Substitutions in a minibinder designed against S-adenosylmethionine decarboxylase proenzyme

The target was the S-adenosylmethionine decarboxylase proenzyme from Alphaproteobacteria.

Target sequence: MDLDSKYSKNKYTSLDHFVEENGKIYAGHHYLIDMWNCLYLEDEIKIKDLLMRAAKSAGASVLQVKTHHFGEGQGVSGVAILAESHISIHTWPERSFAAFDIFMCGNTNPELSLDFLTKTFKPKKVDIKKLKRGIIS

Starting minibinder, 63 residues: MSFKEVLKESVKERREKYEFYKDYSDEEIAFLIYNIYRHEYKDYPEILEEIEKQYEEFKKENQ

Here is the predicted structure of the unmutated complex.
Amino acid sequence: MDLDSKYSKNKYTSLDHFVEENGKIYAGHHYLIDMWNCLYLEDEIKIKDLLMRAAKSAGASVLQVKTHHFGEGQGVSGVAILAESHISIHTWPERSFAAFDIFMCGNTNPELSLDFLTKTFKPKKVDIKKLKRGIIS
Amino acid sequence: MSFKEVLKESVKERREKYEFYKDYSDEEIAFLIYNIYRHEYKDYPEILEEIEKQYEEFKKENQ
Repeated sequence: MDLDSKYSKNKYTSLDHFVEENGKIYAGHHYLIDMWNCLYLEDEIKIKDLLMRAAKSAGASVLQVKTHHFGEGQGVSGVAILAESHISIHTWPERSFAAFDIFMCGNTNPELSLDFLTKTFKPKKVDIKKLKRGIIS
Repeated sequence: MSFKEVLKESVKERREKYEFYKDYSDEEIAFLIYNIYRHEYKDYPEILEEIEKQYEEFKKENQ
């Protein structure tokens, strides 16, 4: 098992934001993150701030952050629209659960966003899927 | 290379590349890496067992 090859550094192009890695060309990585027993599940203001800071941590340019709190005891849905795509969240306080997705193209480092969100939301358990999007090769 | 060695090398590389991690512990940095691998090998129970064992050993060595 060659574990080292999964963390090889990528070369980016600036205009179309596609990357080349190990002979493959693709748009970027898409992370699906499930966080269990984490903080801020109803805190719309904190979520808005943390999504903005997570995006900036990855080197992304934030265009807009929009959130909606569904009512007392209910969740929050939020999206940070970036020049490089997006970060989103939806929370279920009743299940102590938050679903994030992070899709970033271009010269960004989305794993810094994941590390930032994990440290700030403090989940007891995390499940992460990492997908390549737009594979040409 | 064992999974514990992968964690150690990845933590070292991230610290060297990003000042961002200066306020992060080795365990915090390894947590993301561990969870990505755990999902990647979810259908391979013998590999998962080794990943879990080596992650626990990594955490004990970094306290």

All structures and binding effects described here were calculated rather than measured.

1. The first candidate, V6Y/K17D/L32Y, was strongly disfavored by the calculation relative to its parent, the starting design. No reliable complex was predicted. Binder V6 and K17 had made little or no contact, whereas L32, on helix 3, had rested against target E111, L114, D115 and I128. Tyrosine may have been too bulky there, although its effect was not isolated.

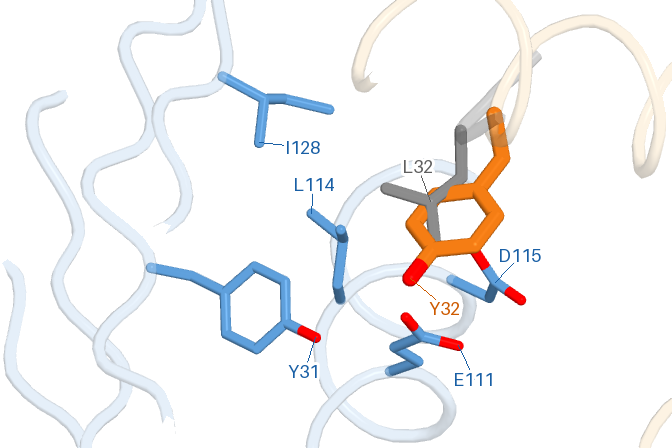
L32Y near target E111, L114, D115 and I128, with the old side chain in gray, the new one in orange and target residues in blue. Here and below, any dashes link polar atoms that lie close in one sampled model; a bond that most other predictions lack is treated as absent in the text.

2. The calculation strongly disfavored S10D/Y21G/N35D and could not place it with confidence. Binder S10 had lacked a steady partner, but Y21, on helix 2, had lain against target L112 and hydrogen-bonded to D115. Glycine removed that side chain, while N35D put a charge beside hydrophobic target V126 and I128. Either change could have been costly.

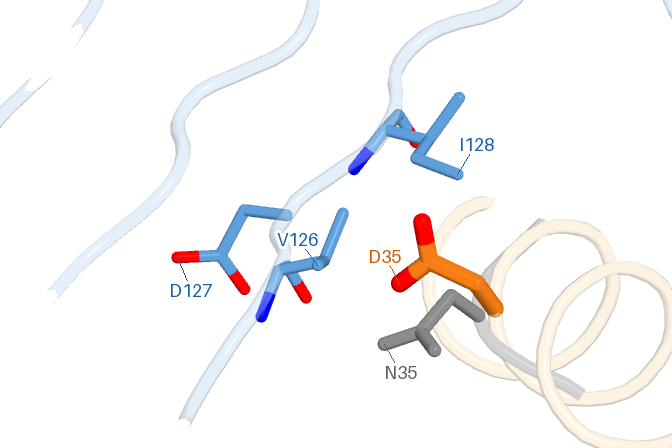
N35D laid onto the parent's pose, with target V126, D127 and I128.

3. M1K/L32K/H39M was strongly disfavored and gave no dependable binding mode. Binder M1 had only grazed target D4, and H39, on helix 3, had rested on target I128 and K129. Burying a lysine in place of L32, next to target L114 and I128, was one plausible penalty among the three substitutions.

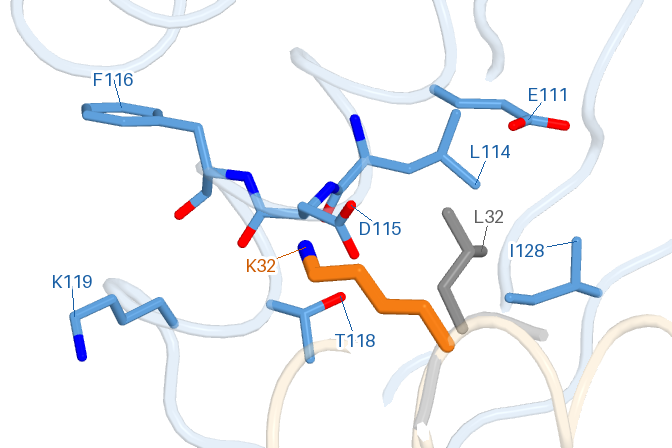
L32K laid onto the parent's pose, with target E111, L114, D115 and I128.

4. For E28R/H39Y, the result was strongly unfavorable, and the binder's placement was uncertain. Binder E28, on helix 3, had formed a salt bridge with target K119, so arginine would be expected to turn attraction into repulsion. The larger ring at position 39 may also have crowded the target strand.

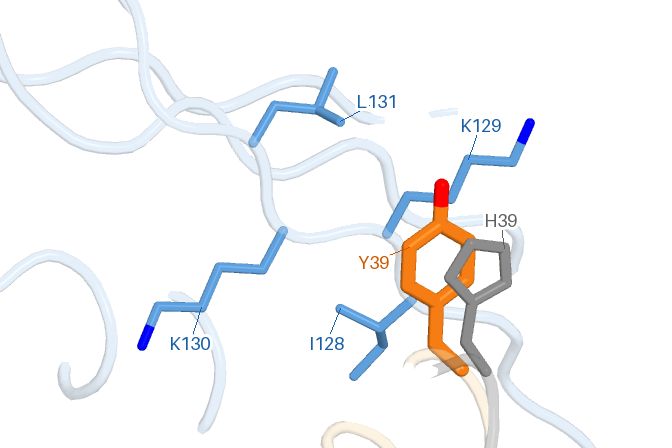
H39Y laid onto the parent's pose, with target I128, K129 and K130.

5. Y24F was disfavored by the calculation. In the binder loop preceding helix 3, both rings lay against target D115 and K119. The contacts did not explain why losing the hydroxyl mattered.

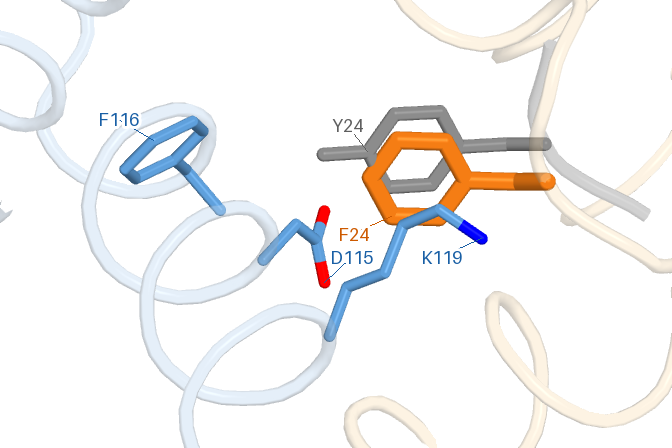
Y24F beside target D115, F116 and K119.

6. The calculation disfavored D23Y. On binder helix 2, D23 had made a backbone hydrogen bond to target K119, which tyrosine scarcely reached. Binder E28 gained packing against that lysine, apparently without making up for the lost bond.

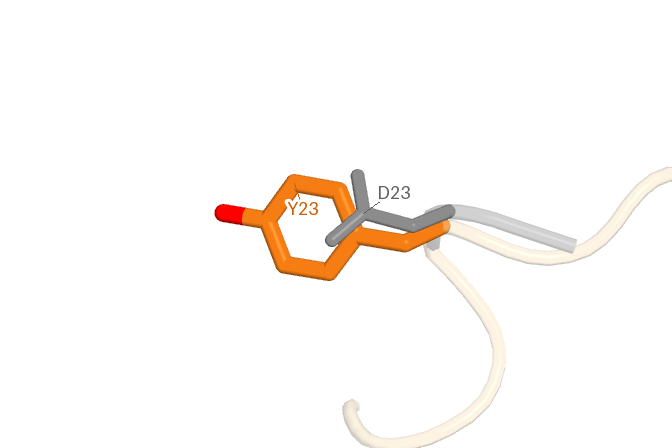
D23Y, with no target residue close enough to be drawn.

7. F20L/H39S/I47A was favored and became the parent. On binder helix 2, L20 kept the phenylalanine's contacts with target L112 and F116, but not S57. Binder S39 gave up the histidine's contact with target K129 and hydrogen-bonded to the backbone of I128, while A47 no longer reached target M1. Among other adjustments, binder R14 gained a salt bridge with target D115, and binder L32 exchanged target L114 for T118. A short hydroxyl side chain may suit the strand backbone, but no single substitution could be credited.

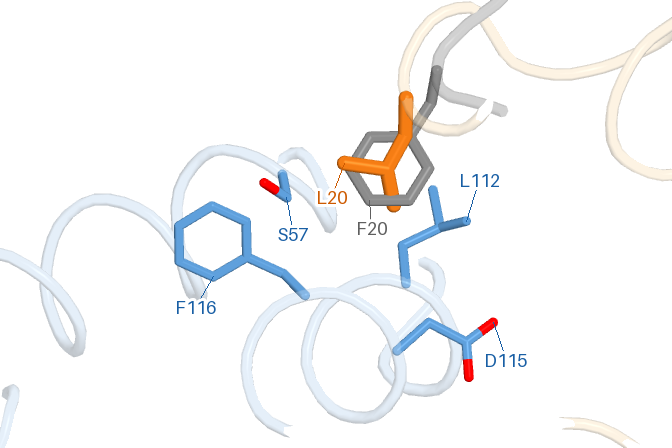
F20L among target S57, L112, D115 and F116.

8. N35S was disfavored relative to the new parent. On binder helix 3, asparagine had packed against target V126, whereas serine only brushed V126 and I128. The shorter side chain probably left this space underfilled, a loss that a new hydrogen bond from binder Y24 to the target D115 backbone did not offset.

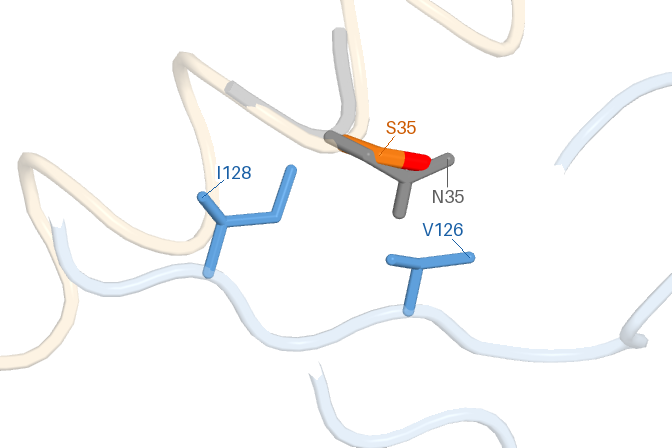
N35S beside target V126 and I128.

9. The calculation strongly disfavored L32H/N35Y. Binder H32 hydrogen-bonded to target D115, and binder Y35 to the backbone of target V126. However, the binder shifted, its R14 losing the salt bridge with target D115 and its I36 leaving target E111 and L114 for Y31 and K130. Accommodating the two rings may have cost more than their hydrogen bonds returned.

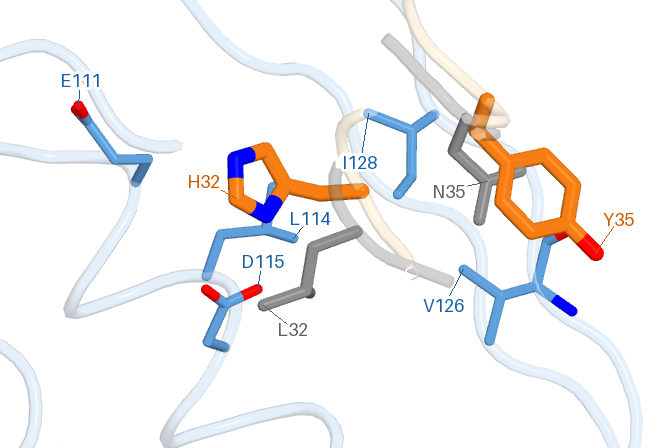
L32H/N35Y with target E111, L114, D115, V126 and I128, the parent laid onto the candidate's pose.

10. I36F was favored by the calculation and was carried forward. On binder helix 3, phenylalanine retained the isoleucine's contacts with target E111 and L114 and also reached target Y31 and I128. The larger ring probably filled the partly hydrophobic space between the target's helix and sheet more completely.

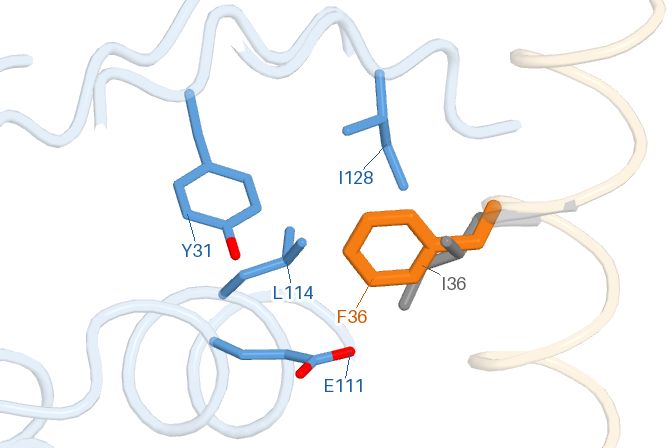
I36F among target Y31, E111, L114 and I128.

11. S39R was strongly disfavored, with no convincing complex predicted. Binder S39 had sat against target I128 and hydrogen-bonded to its backbone. Arginine was probably too long for that close approach and may also have been repelled by target K129.

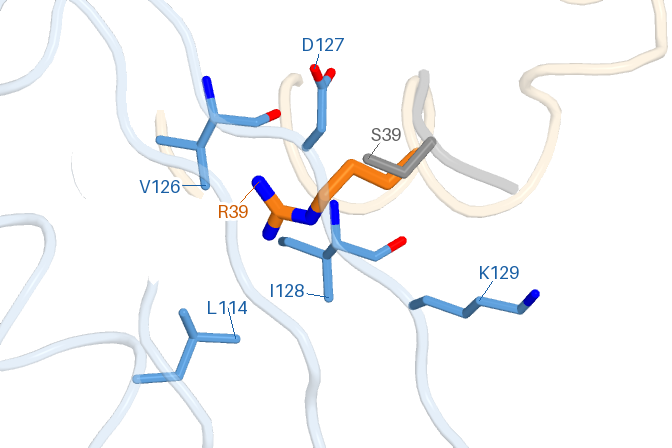
S39R laid onto the parent's pose, with target D127, I128 and K129.

12. The calculation strongly disfavored R14L and left the binding mode unresolved. From binder helix 1, R14 had formed salt bridges with target E111 and D115. Leucine could supply neither, suggesting that this acidic face of the target helix needed a positively charged partner.

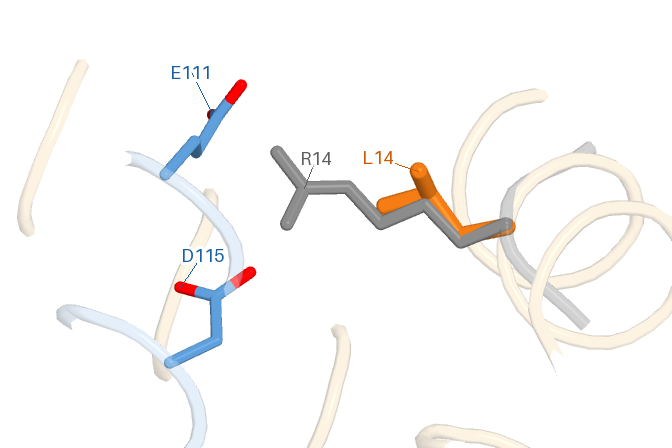
R14L laid onto the parent's pose, with target E111 and D115.

13. L32A/S39G was strongly disfavored and could not be positioned reliably. Alanine trimmed the binder side chain that had met target D115 and T118, and glycine removed the hydroxyl beside target I128. Either position may have become too small, and glycine could also have destabilized helix 3.

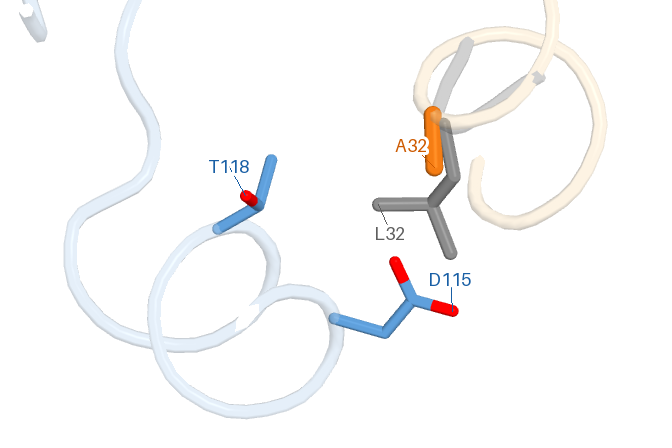
L32A laid onto the parent's pose, with target D115 and T118.

14. For F31H/R38S, the calculated outcome was strongly unfavorable. On binder helix 3, F31 had covered target T118, P123 and V126. Binder R38 had paired with target D127 and hydrogen-bonded to the V126 backbone, despite the like charge of nearby K125. Neither replacement held a steady contact, and the binder moved. Both losses plausibly contributed.

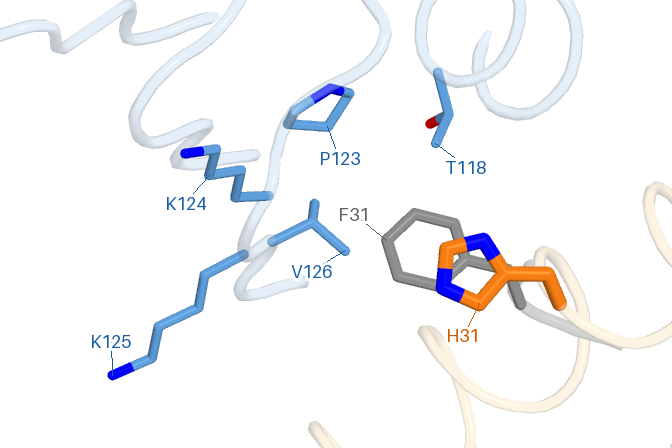
F31H near target T118, P123 and V126.

15. Y18L was strongly disfavored by the calculation. From the binder loop after helix 1, tyrosine had hydrogen-bonded to target N109 and leaned on L112. Leucine lacked the hydroxyl and made only glancing contact with target L112, so both reach and polarity probably mattered.

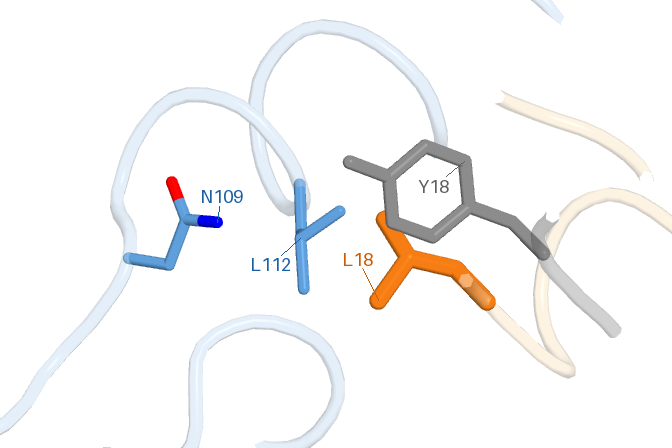
Y18L beside target N109 and L112.

16. The calculation strongly disfavored R14M/E28K, yielding no trustworthy complex. The substitutions removed the binder's charge partner for target E111 and D115 and set a positive charge opposite target K119. The result agreed with candidates 4 and 12, although the two effects were not separated.

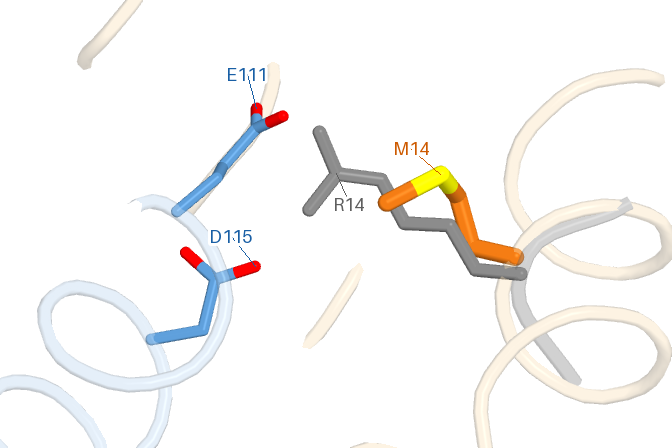
R14M laid onto the parent's pose, with target E111 and D115.

17. Y21L was strongly disfavored. Leucine still touched target L112 and D115 but could not reproduce the tyrosine's hydrogen bond to D115. The binder shifted, its L20 parting from target L112 and its L32 from target T118. The ring and hydroxyl may therefore have helped to align the interface.

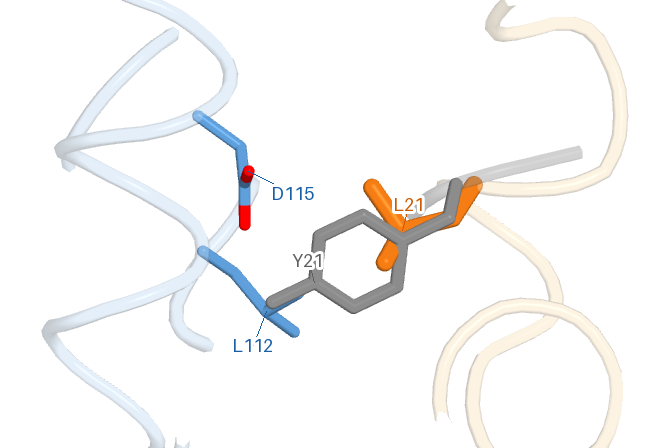
Y21L with target L112 and D115, the parent laid onto the candidate's pose.

18. E28M/R38M was strongly disfavored by the calculation. Binder M28 still lay against target K119 but formed no salt bridge, and binder M38 kept none of the arginine's contacts with target K125, V126 and D127. The binder also moved, separating its F31 from target V126. Long side chains without charge were apparently insufficient at one or both positions.

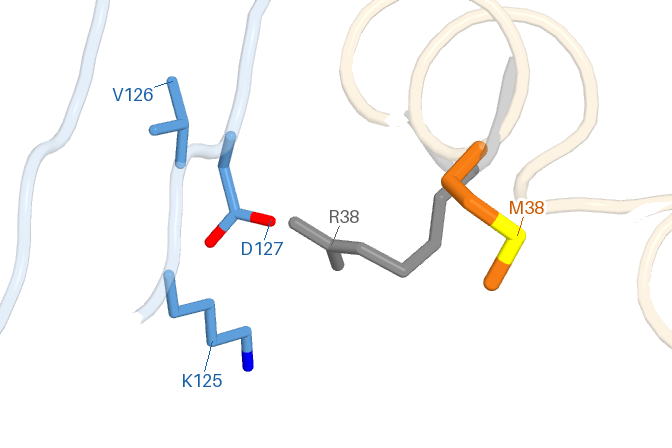
R38M near target K125, V126 and D127.

19. The calculation favored Y24F/L32V, and both substitutions were retained. Binder F24 touched target D115 as well as K119, while binder V32 kept target D115 and T118 and added L114. Elsewhere, binder D23 regained its backbone hydrogen bond to target K119 and binder F36 reached target K130, although binder R14 lost its salt bridge with target E111. The compact valine may have let helix 3 seat better. Y24F alone had been disfavored in candidate 5, but in a different parent, so the gain could not be assigned to L32V.

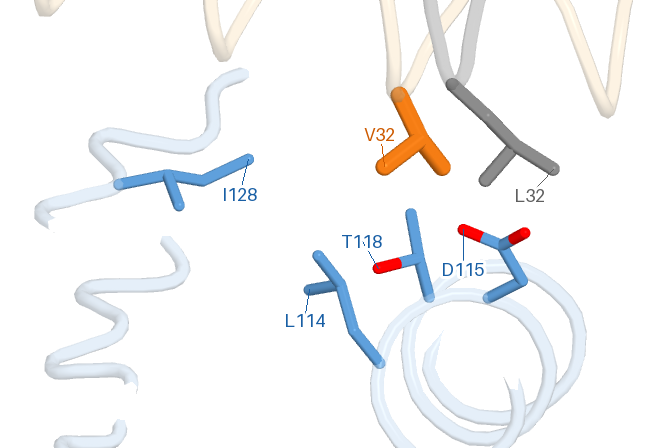
L32V among target L114, D115, T118 and I128.

Candidate 19 was the best design overall. It carried F20L/Y24F/L32V/I36F/H39S/I47A, was strongly favored over the starting design and had a confidently predicted interface.

Final sequence: MSFKEVLKESVKERREKYELYKDFSDEEIAFVIYNFYRSEYKDYPEALEEIEKQYEEFKKENQ

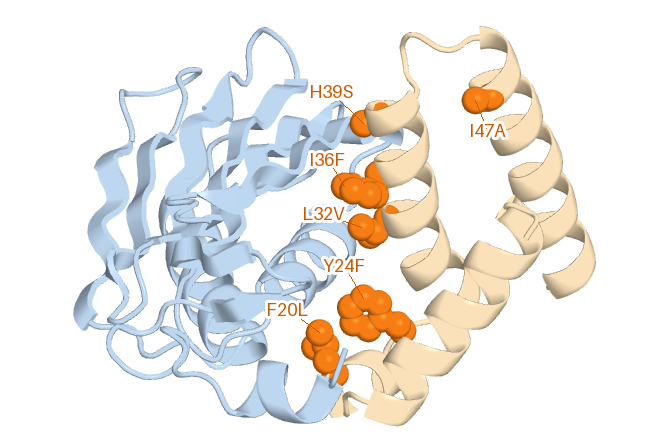
The final complex, with the target in pale blue, the binder in pale orange and side chains that differ from the start as orange spheres.

Along the target helix, the predictions favored complementary charges and hydrogen-bonding rings: binder R14 opposite target D115, and binder Y18 and Y21 bonded to target N109 and D115, respectively. Leucine at any one of these positions was strongly disfavored. Binder D23 and E28 engaged target K119, although the case for an acid at position 28 rested on combined substitutions. Binder L20 and F24 supplied packing, the preference at position 24 apparently depending on context.

Between the target helix and strand, the predictions favored aromatic residues at binder positions 31 and 36 and a medium-sized aliphatic residue at 32, with only the benefit of F36 shown in isolation. Along target V126 to I128, they favored asparagine over serine at binder position 35, arginine at 38 for a salt bridge and a backbone hydrogen bond, and a small hydroxyl side chain at 39. By the same calculations, the changes to avoid were removing or reversing the paired charges, placing a long basic residue at 39 and, less certainly, placing a ring, a charge or alanine at 32.